Sequence variants of a nanobody designed against a bacterial YjbQ family protein

Target, a YjbQ family protein: MVRYLEIRSRAKAEFIDITSMVREQVRGSGVTCGICHIFVLHTTAGLTINEGADPAVQRDILTYLDRLVPRDPYFTHKEGNSDAHIKSTLTGTSLTVFFNEGKLLLGTWQSIYLCEFDGPRQRKVALKIVSC

Starting nanobody (the binder, numbered sequentially): QVQLVESGGGVVQPGRSLRLSCAASGFTFSSYNLGWYRQAPGKQRELVARIYSDGIEENYADSVKGRFTISRDNSKNTMYLQMNSLKPEDTAVYYCAAFGSGSSPSPYSYWGQGTQVTVSS

Computed backbone of the complex, before any changes:
Amino acid sequence: MVRYLEIRSRAKAEFIDITSMVREQVRGSGVTCGICHIFVLHTTAGLTINEGADPAVQRDILTYLDRLVPRDPYFTHKEGNSDAHIKSTLTGTSLTVFFNEGKLLLGTWQSIYLCEFDGPRQRKVALKIVSC
Amino acid sequence: QVQLVESGGGVVQPGRSLRLSCAASGFTFSSYNLGWYRQAPGKQRELVARIYSDGIEENYADSVKGRFTISRDNSKNTMYLQMNSLKPEDTAVYYCAAFGSGSSPSPYSYWGQGTQVTVSS
């Protein structure tokens, strides 16, 4: 069974902490241990697990990605957002998180982020929960 | 307008306890992740403890594990930090912060003005 999250981004580029939304779906599933596979259903967004303790980390990542992948007048995609597609490709679109007793197995400062690269937009994230 | 106001700071002797409060207004408190940060003179601000919007999971810096407890009361729009067995190295300005989540109406983070905690003999 596949579960879905609906997430509204509010800026052109941002990391959105979805950890609690994922945990809610895992707990609501009635599955006590297993894996949660997370998949963003978009080509201009990504998923990552990274530090949730210092917001400067997220700002630095987004700032550097803008330097690494600037808009380029030689891009040929007619929507004009190839920079967002490239950032999505570099970040990746899926994650796997282990869980037990409804708790996600994350390190002390790890959070699960939806990475918006072409917002503001409505984003859909699929979750597949597989029992032990 | 958004406000986060810390209270409960003060001067205490080592081994004693303090309870900090952070009263919030002007945003949907229950949809935000919350944290306590501290900054000692000449040092970078560091995360002390955080609590997710669902209230289920809490994380602590290694230096405070077992001594500090974070909590939130969404009915009062208030976050707390219970600080037991205080040490001189806990001396810092303590800040509360709120961070947007996937369920919050805004991506912005909000910060309080800070409250001084001084632990000295």

All structures and binding outcomes described here were predicted by computation, and none was measured in an assay.

(1) The variant with tyrosine in place of Ser106, in the binder's CDR3, showed poorer predicted binding than the starting design, which remained the incumbent. The serine had only grazed target Arg10, but with tyrosine the binder could not be placed reliably. So faint a contact explained little, although a bulky ring may have been hard to fit into this loop.

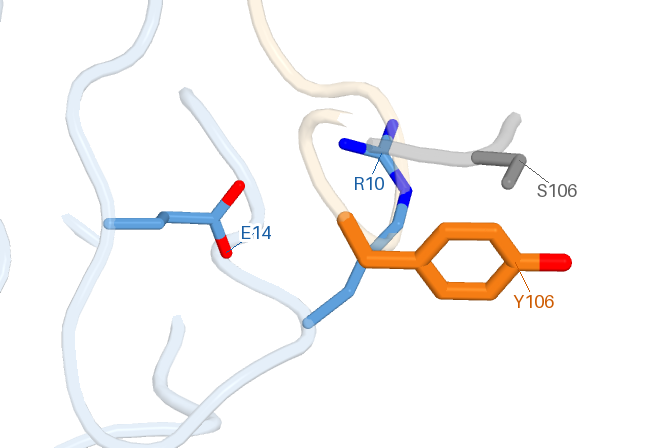
Tyrosine (orange) in place of binder Ser106 (gray), overlaid on the earlier pose, with target Arg10 and Glu14 (blue). Only one of the repeated predictions is pictured each time, with dashes for its possible hydrogen bonds; the text goes by what most predictions agree on, which may be fewer bonds.

(2) Leucine in place of Tyr52, in CDR2, gave a loss in computed affinity. The tyrosine had rested against target Thr19 and hydrogen-bonded to target Ser111 and the Gln110 backbone. The variant had no dependable pose, plausibly because leucine offered neither a flat ring nor a hydroxyl.

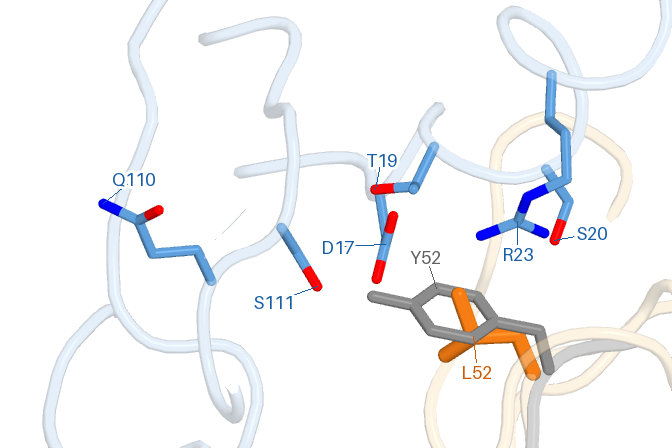
Leucine in place of binder Tyr52, with target Thr19, Gln110 and Ser111.

(3) When tryptophan was introduced in place of Glu57, in CDR2, the predicted verdict was severe impairment. The glutamate had lain against target Arg23 and formed a salt bridge with it. A large, neutral indole could not supply that charge pairing, which may explain why no clear binding mode emerged.

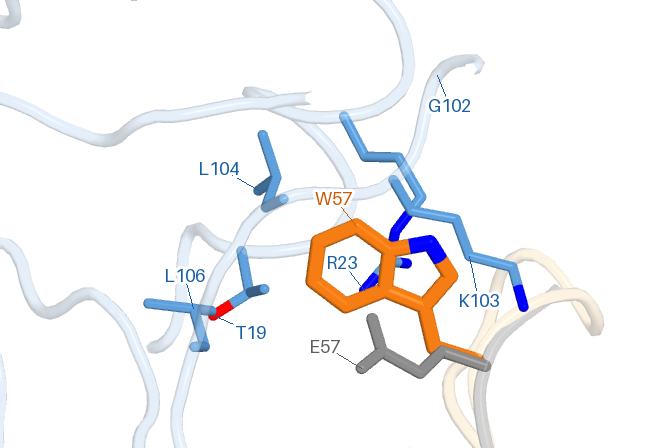
Tryptophan in place of binder Glu57, overlaid on the earlier pose, with target Thr19, Arg23, Leu104 and Leu106.

(4) Leucine in place of Arg50, in CDR2, was evaluated, and the result was modelled as a looser binder than the incumbent. The arginine had leaned on target Trp109 and hydrogen-bonded to target Ser111 and the backbones of Thr108 and Gln110. Leucine's side chain could donate no such bonds, and the variant's placement was uncertain.

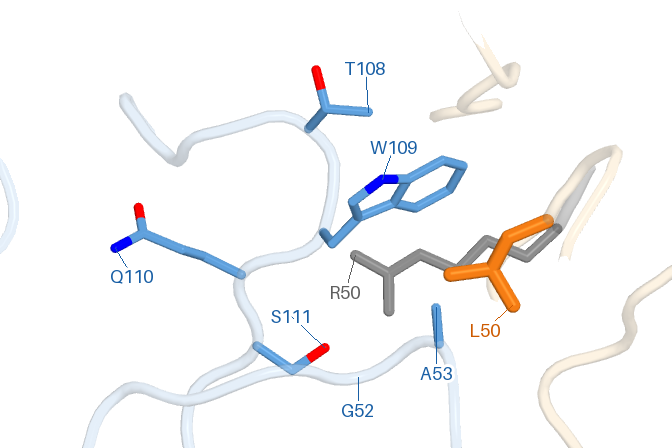
Leucine in place of binder Arg50, with target Thr108, Trp109, Gln110 and Ser111.

(5) The variant with arginine in place of Gly102, in CDR3, showed much poorer predicted binding. The glycine had formed a backbone-to-backbone hydrogen bond with target Asp17, whereas the variant yielded no reliable complex. With the main chains so close, a long, charged side chain was probably difficult to accommodate.

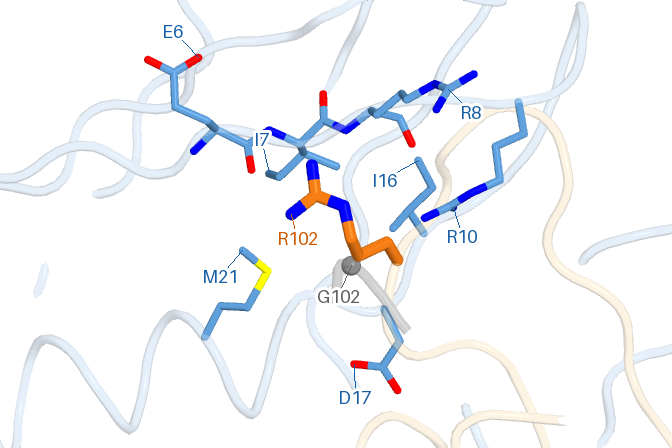
Arginine in place of binder Gly102, overlaid on the earlier pose, with target Arg8, Arg10, Asp17 and Met21.

(6) Proline in place of Gly100, in CDR3, gave a gain in computed affinity, and this variant became the incumbent. The glycine had brushed target Asp17, and the proline lay just as lightly against target Asp17 and Arg10. Next to it, the backbone of binder Ser101 gained a hydrogen bond to target Arg10. Meanwhile, binder Tyr52 lost its bond to the target Gln110 backbone, and binder Ile56 its packing against target Arg23. Because proline restricts backbone rotation, the benefit may have come from holding the loop in a suitable shape.

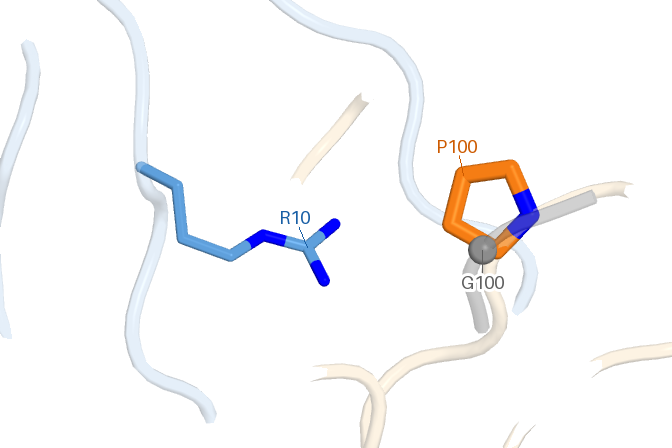
Proline in place of binder Gly100, with target Arg10.

(7) With aspartate in place of binder Tyr52, binding was predicted to be greatly impaired. In the incumbent, the tyrosine had lain against target Thr19 and Arg23 and hydrogen-bonded to target Ser111. The variant could not be positioned with confidence. Aspartate was presumably too short to cover the same surface, and its charge may have been unwelcome near target Asp17.

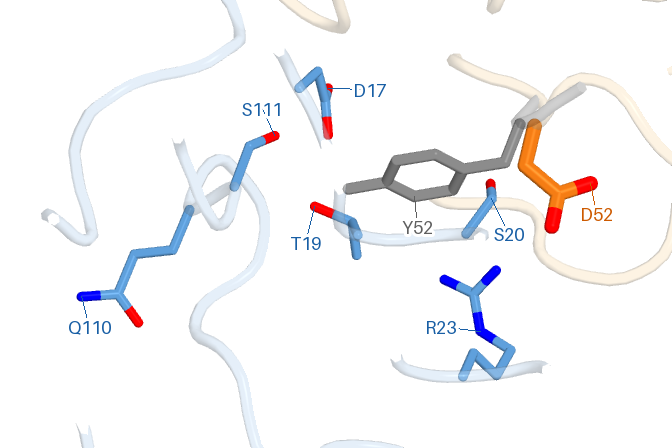
Aspartate in place of binder Tyr52, overlaid on the earlier pose, with target Asp17, Thr19, Arg23 and Ser111.

(8) Aspartate in place of Ser53, in CDR2, produced a binder modelled as far tighter than the incumbent, and the mutation was carried forward. Where the serine had scarcely reached target Ser20, the aspartate hydrogen-bonded to it, although binder Pro107 ceased to pack against target Glu14. A carboxylate is a good acceptor for a serine hydroxyl, and its charge may also have suited a target helix bearing Arg23 and Arg27.

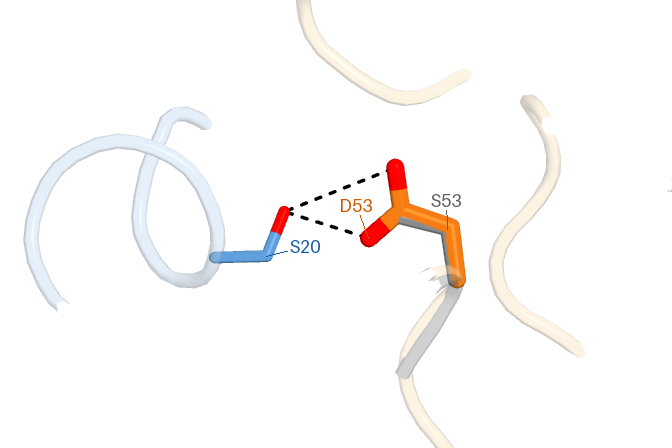
Aspartate in place of binder Ser53, with target Ser20.

(9) The variant with tyrosine in place of binder Gly102 showed poorer predicted binding. It kept the main-chain hydrogen bond with target Asp17 and added packing against target Met21, so the contacts did not account for the decline. One possibility was that the loop needed a backbone geometry most readily adopted by glycine.

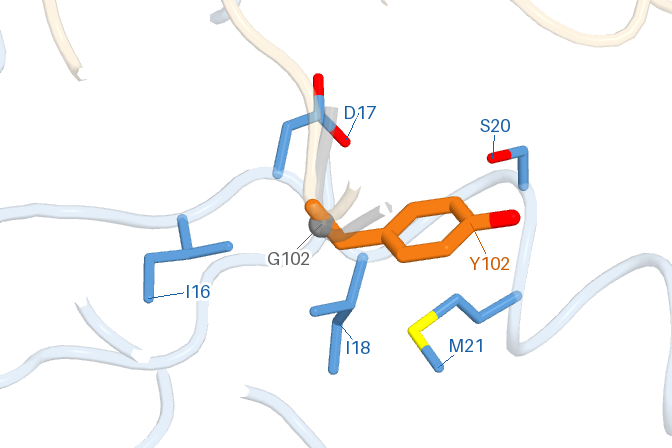
Tyrosine in place of binder Gly102, with target Asp17 and Met21.

(10) Threonine in place of binder Tyr52 brought a large loss in computed affinity. The tyrosine's packing against target Thr19 and its bond to target Ser111 gave way to an ill-defined complex. A hydroxyl alone was apparently insufficient without the long aromatic side chain that positioned it.

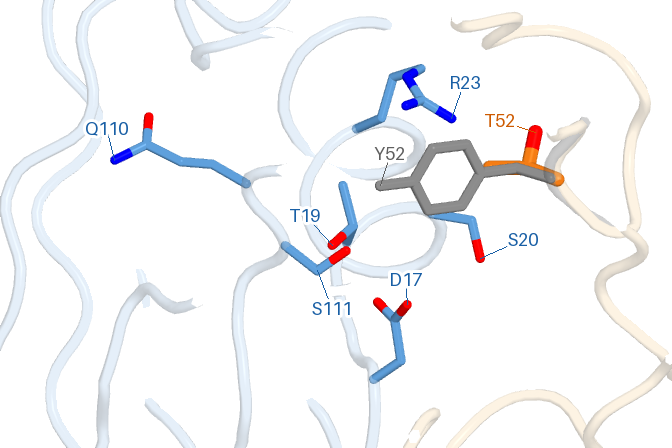
Threonine in place of binder Tyr52, overlaid on the earlier pose, with target Thr19 and Ser111.

(11) When aspartate was put in place of Asn33, in CDR1, the prediction was for severely impaired binding. The asparagine had hydrogen-bonded to target Asp17, and no trustworthy pose was found without it. The mutation preserved size but exchanged an amide donor for a carboxylate, probably setting like charges against each other.

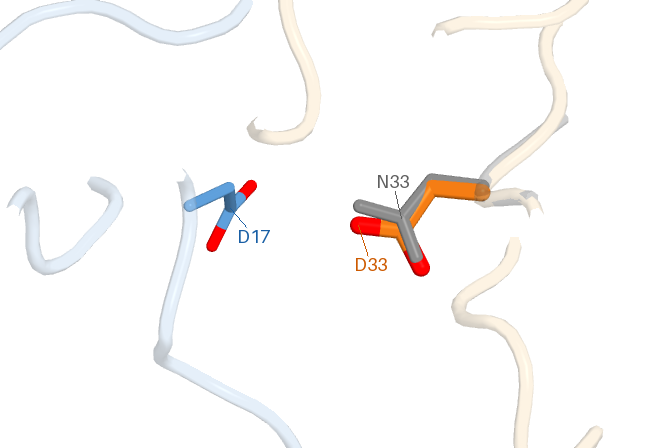
Aspartate in place of binder Asn33, overlaid on the earlier pose, with target Asp17.

(12) Serine in place of Asp54 (CDR2) and aspartate in place of Ser101 (CDR3) were evaluated together, and the variant was expected to bind far more loosely than the incumbent. Binder Asp54 had rested on target Ser20 and formed a salt bridge with target Arg23, while the backbone of binder Ser101 had bonded to target Arg10. The new complex was too uncertain to interpret. Removal of the salt bridge was a plausible cause, but neither mutation was tested alone.

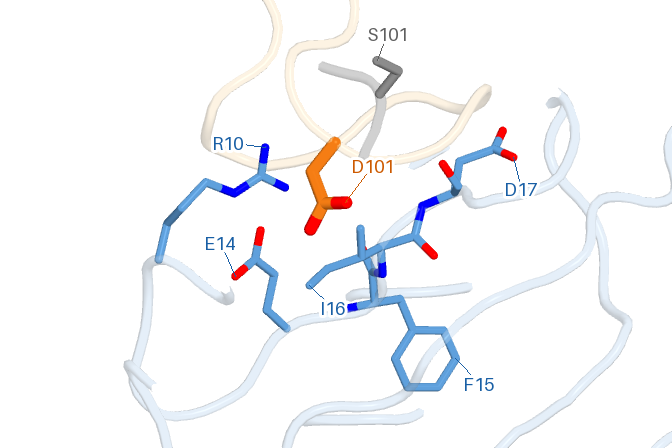
Aspartate in place of binder Ser101, overlaid on the earlier pose, with target Arg10, Glu14 and Asp17.

(13) The variant with glutamate in place of binder Tyr52 showed much poorer predicted binding. It settled into no convincing pose, leaving no evident substitute for the contacts with target Thr19 and Ser111. Together with leucine, aspartate and threonine, this result suggested that the site favored a ring and a hydroxyl in combination.

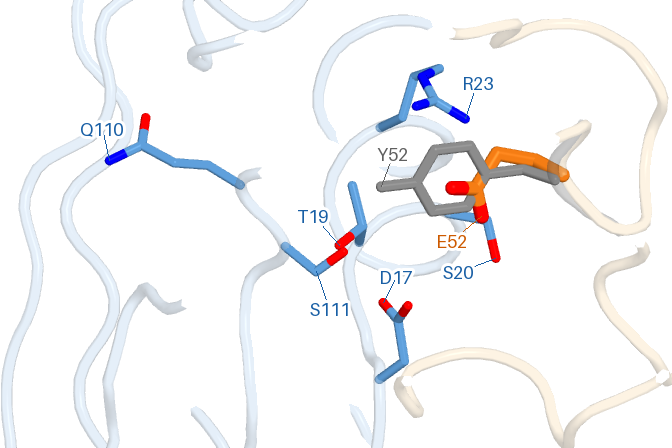
Glutamate in place of binder Tyr52, overlaid on the earlier pose, with target Asp17, Thr19 and Ser111.

(14) Leucine in place of Phe99 and asparagine in place of Ser103, both in CDR3, gave a gain in computed affinity, and both entered the incumbent. The phenylalanine had packed against target Pro55, whereas the leucine only skimmed target Gly52 and Pro55. The serine had made glancing contact with target Met21, as the asparagine did with target Ser20 and Met21. Binder Arg50 also lost its bond to the target Gln110 backbone. These changes did not explain the gain, which could not be assigned to either mutation.

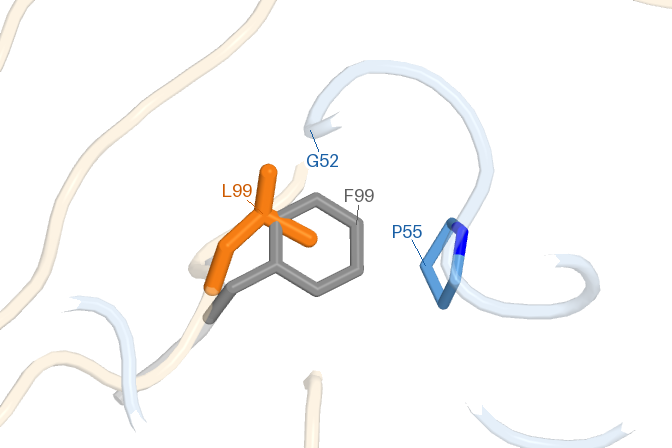
Leucine in place of binder Phe99, with target Gly52 and Pro55.

(15) With aspartate in place of binder Ser106, the predicted verdict was essentially no change, and the incumbent was retained. By this stage the serine hydrogen-bonded to target Arg10 through its backbone, and the aspartate did the same. The added charge formed no salt bridge, consistent with a position that contributed mainly through its main chain.

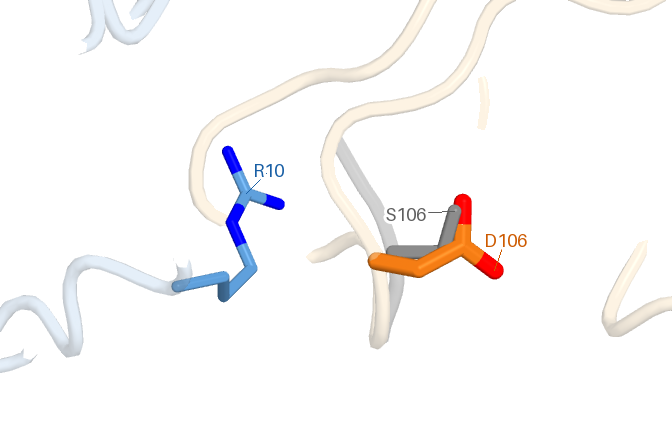
Aspartate in place of binder Ser106, with target Arg10.

(16) Leucine in place of Asn59 (CDR2), combined with valine in place of Gly102 (CDR3), produced a binder modelled as far looser than the incumbent. The asparagine had packed against target Thr108 and Trp109, but the leucine hardly reached Thr108. The valine nestled among target Ile7, Ile16, Ile18 and Met21, without glycine's backbone bond to target Asp17. Binder Tyr37 gained packing against target Ala53. Binder Arg50 exchanged its contacts with the target Thr108 backbone and Trp109 for a salt bridge to target Asp17 and a bond to the target Gly52 backbone. The new contacts seemingly did not repay those displaced, though the share of each mutation was unresolved.

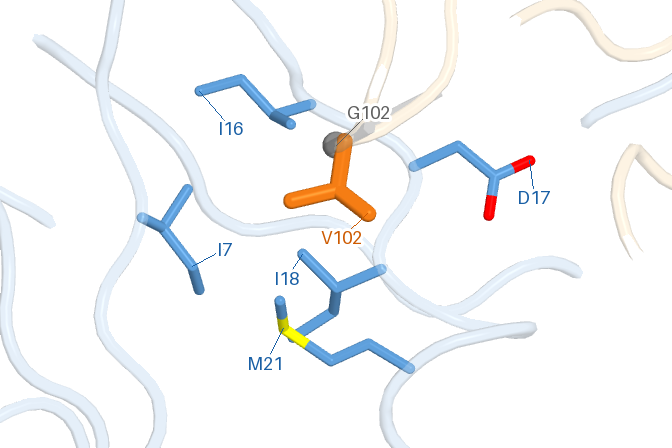
Valine in place of binder Gly102, with target Ile7, Ile16, Asp17, Ile18 and Met21.

(17) The variant with leucine in place of binder Arg50, this time made from the current incumbent, showed poorer predicted binding. The arginine had packed against target Trp109 and bonded to target Ser111 and the Thr108 backbone, whereas the leucine merely grazed Trp109. Binder Asn59 picked up a bond to the target Thr108 backbone, which apparently did not compensate.

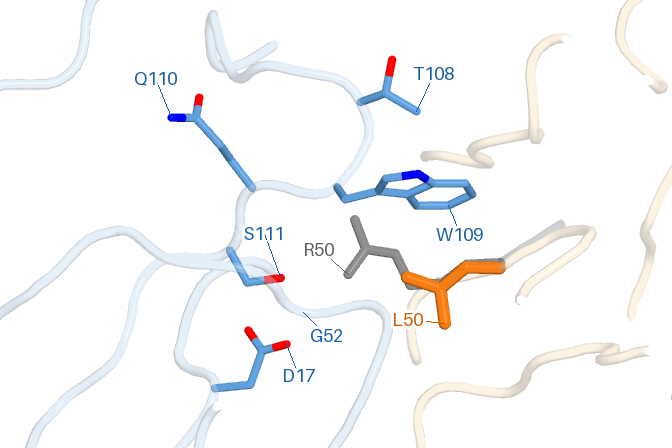
Leucine in place of binder Arg50, with target Thr108, Trp109 and Ser111.

The best design overall was variant 14, which carried aspartate in place of Ser53, leucine in place of Phe99, proline in place of Gly100 and asparagine in place of Ser103. It was predicted to bind far better than the starting nanobody, and its interface was modelled with confidence.

Final sequence: QVQLVESGGGVVQPGRSLRLSCAASGFTFSSYNLGWYRQAPGKQRELVARIYDDGIEENYADSVKGRFTISRDNSKNTMYLQMNSLKPEDTAVYYCAALPSGNSPSPYSYWGQGTQVTVSS

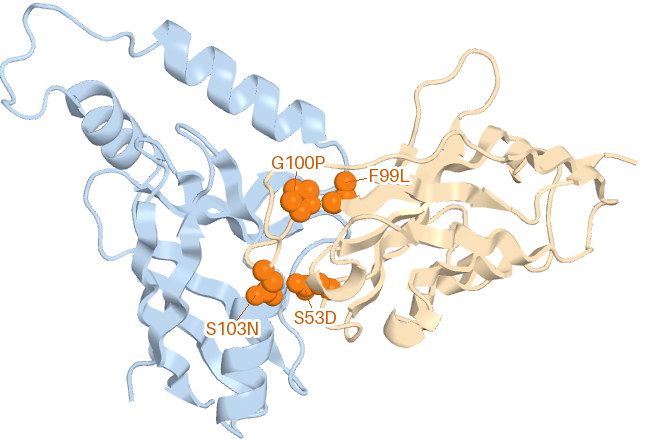
The final complex, with the target in pale blue, the binder in pale orange and the side chains that differ from the start as orange spheres.

The predictions favored acidic CDR2 side chains facing the target helix: binder Asp53 for target Ser20, and binder Glu57, probably along with Asp54, for target Arg23. They also favored the ring and hydroxyl of binder Tyr52 between target Thr19 and Ser111, the long hydrogen-bond donor Arg50 of the binder against target Thr108 to Ser111, and a neutral amide at binder Asn33 opposite target Asp17.

In CDR3, which engaged target Arg10 and Asp17 largely through its backbone, the preferred residues were Pro100 and Gly102, with Leu99 and Asn103 supported only as a pair. The predictions disfavored aliphatic, small polar or acidic replacements for binder Tyr52, leucine at binder position 50, tryptophan at 57, an acid at 33, tyrosine at 106 and added bulk at 102, even where that bulk made new hydrophobic contacts.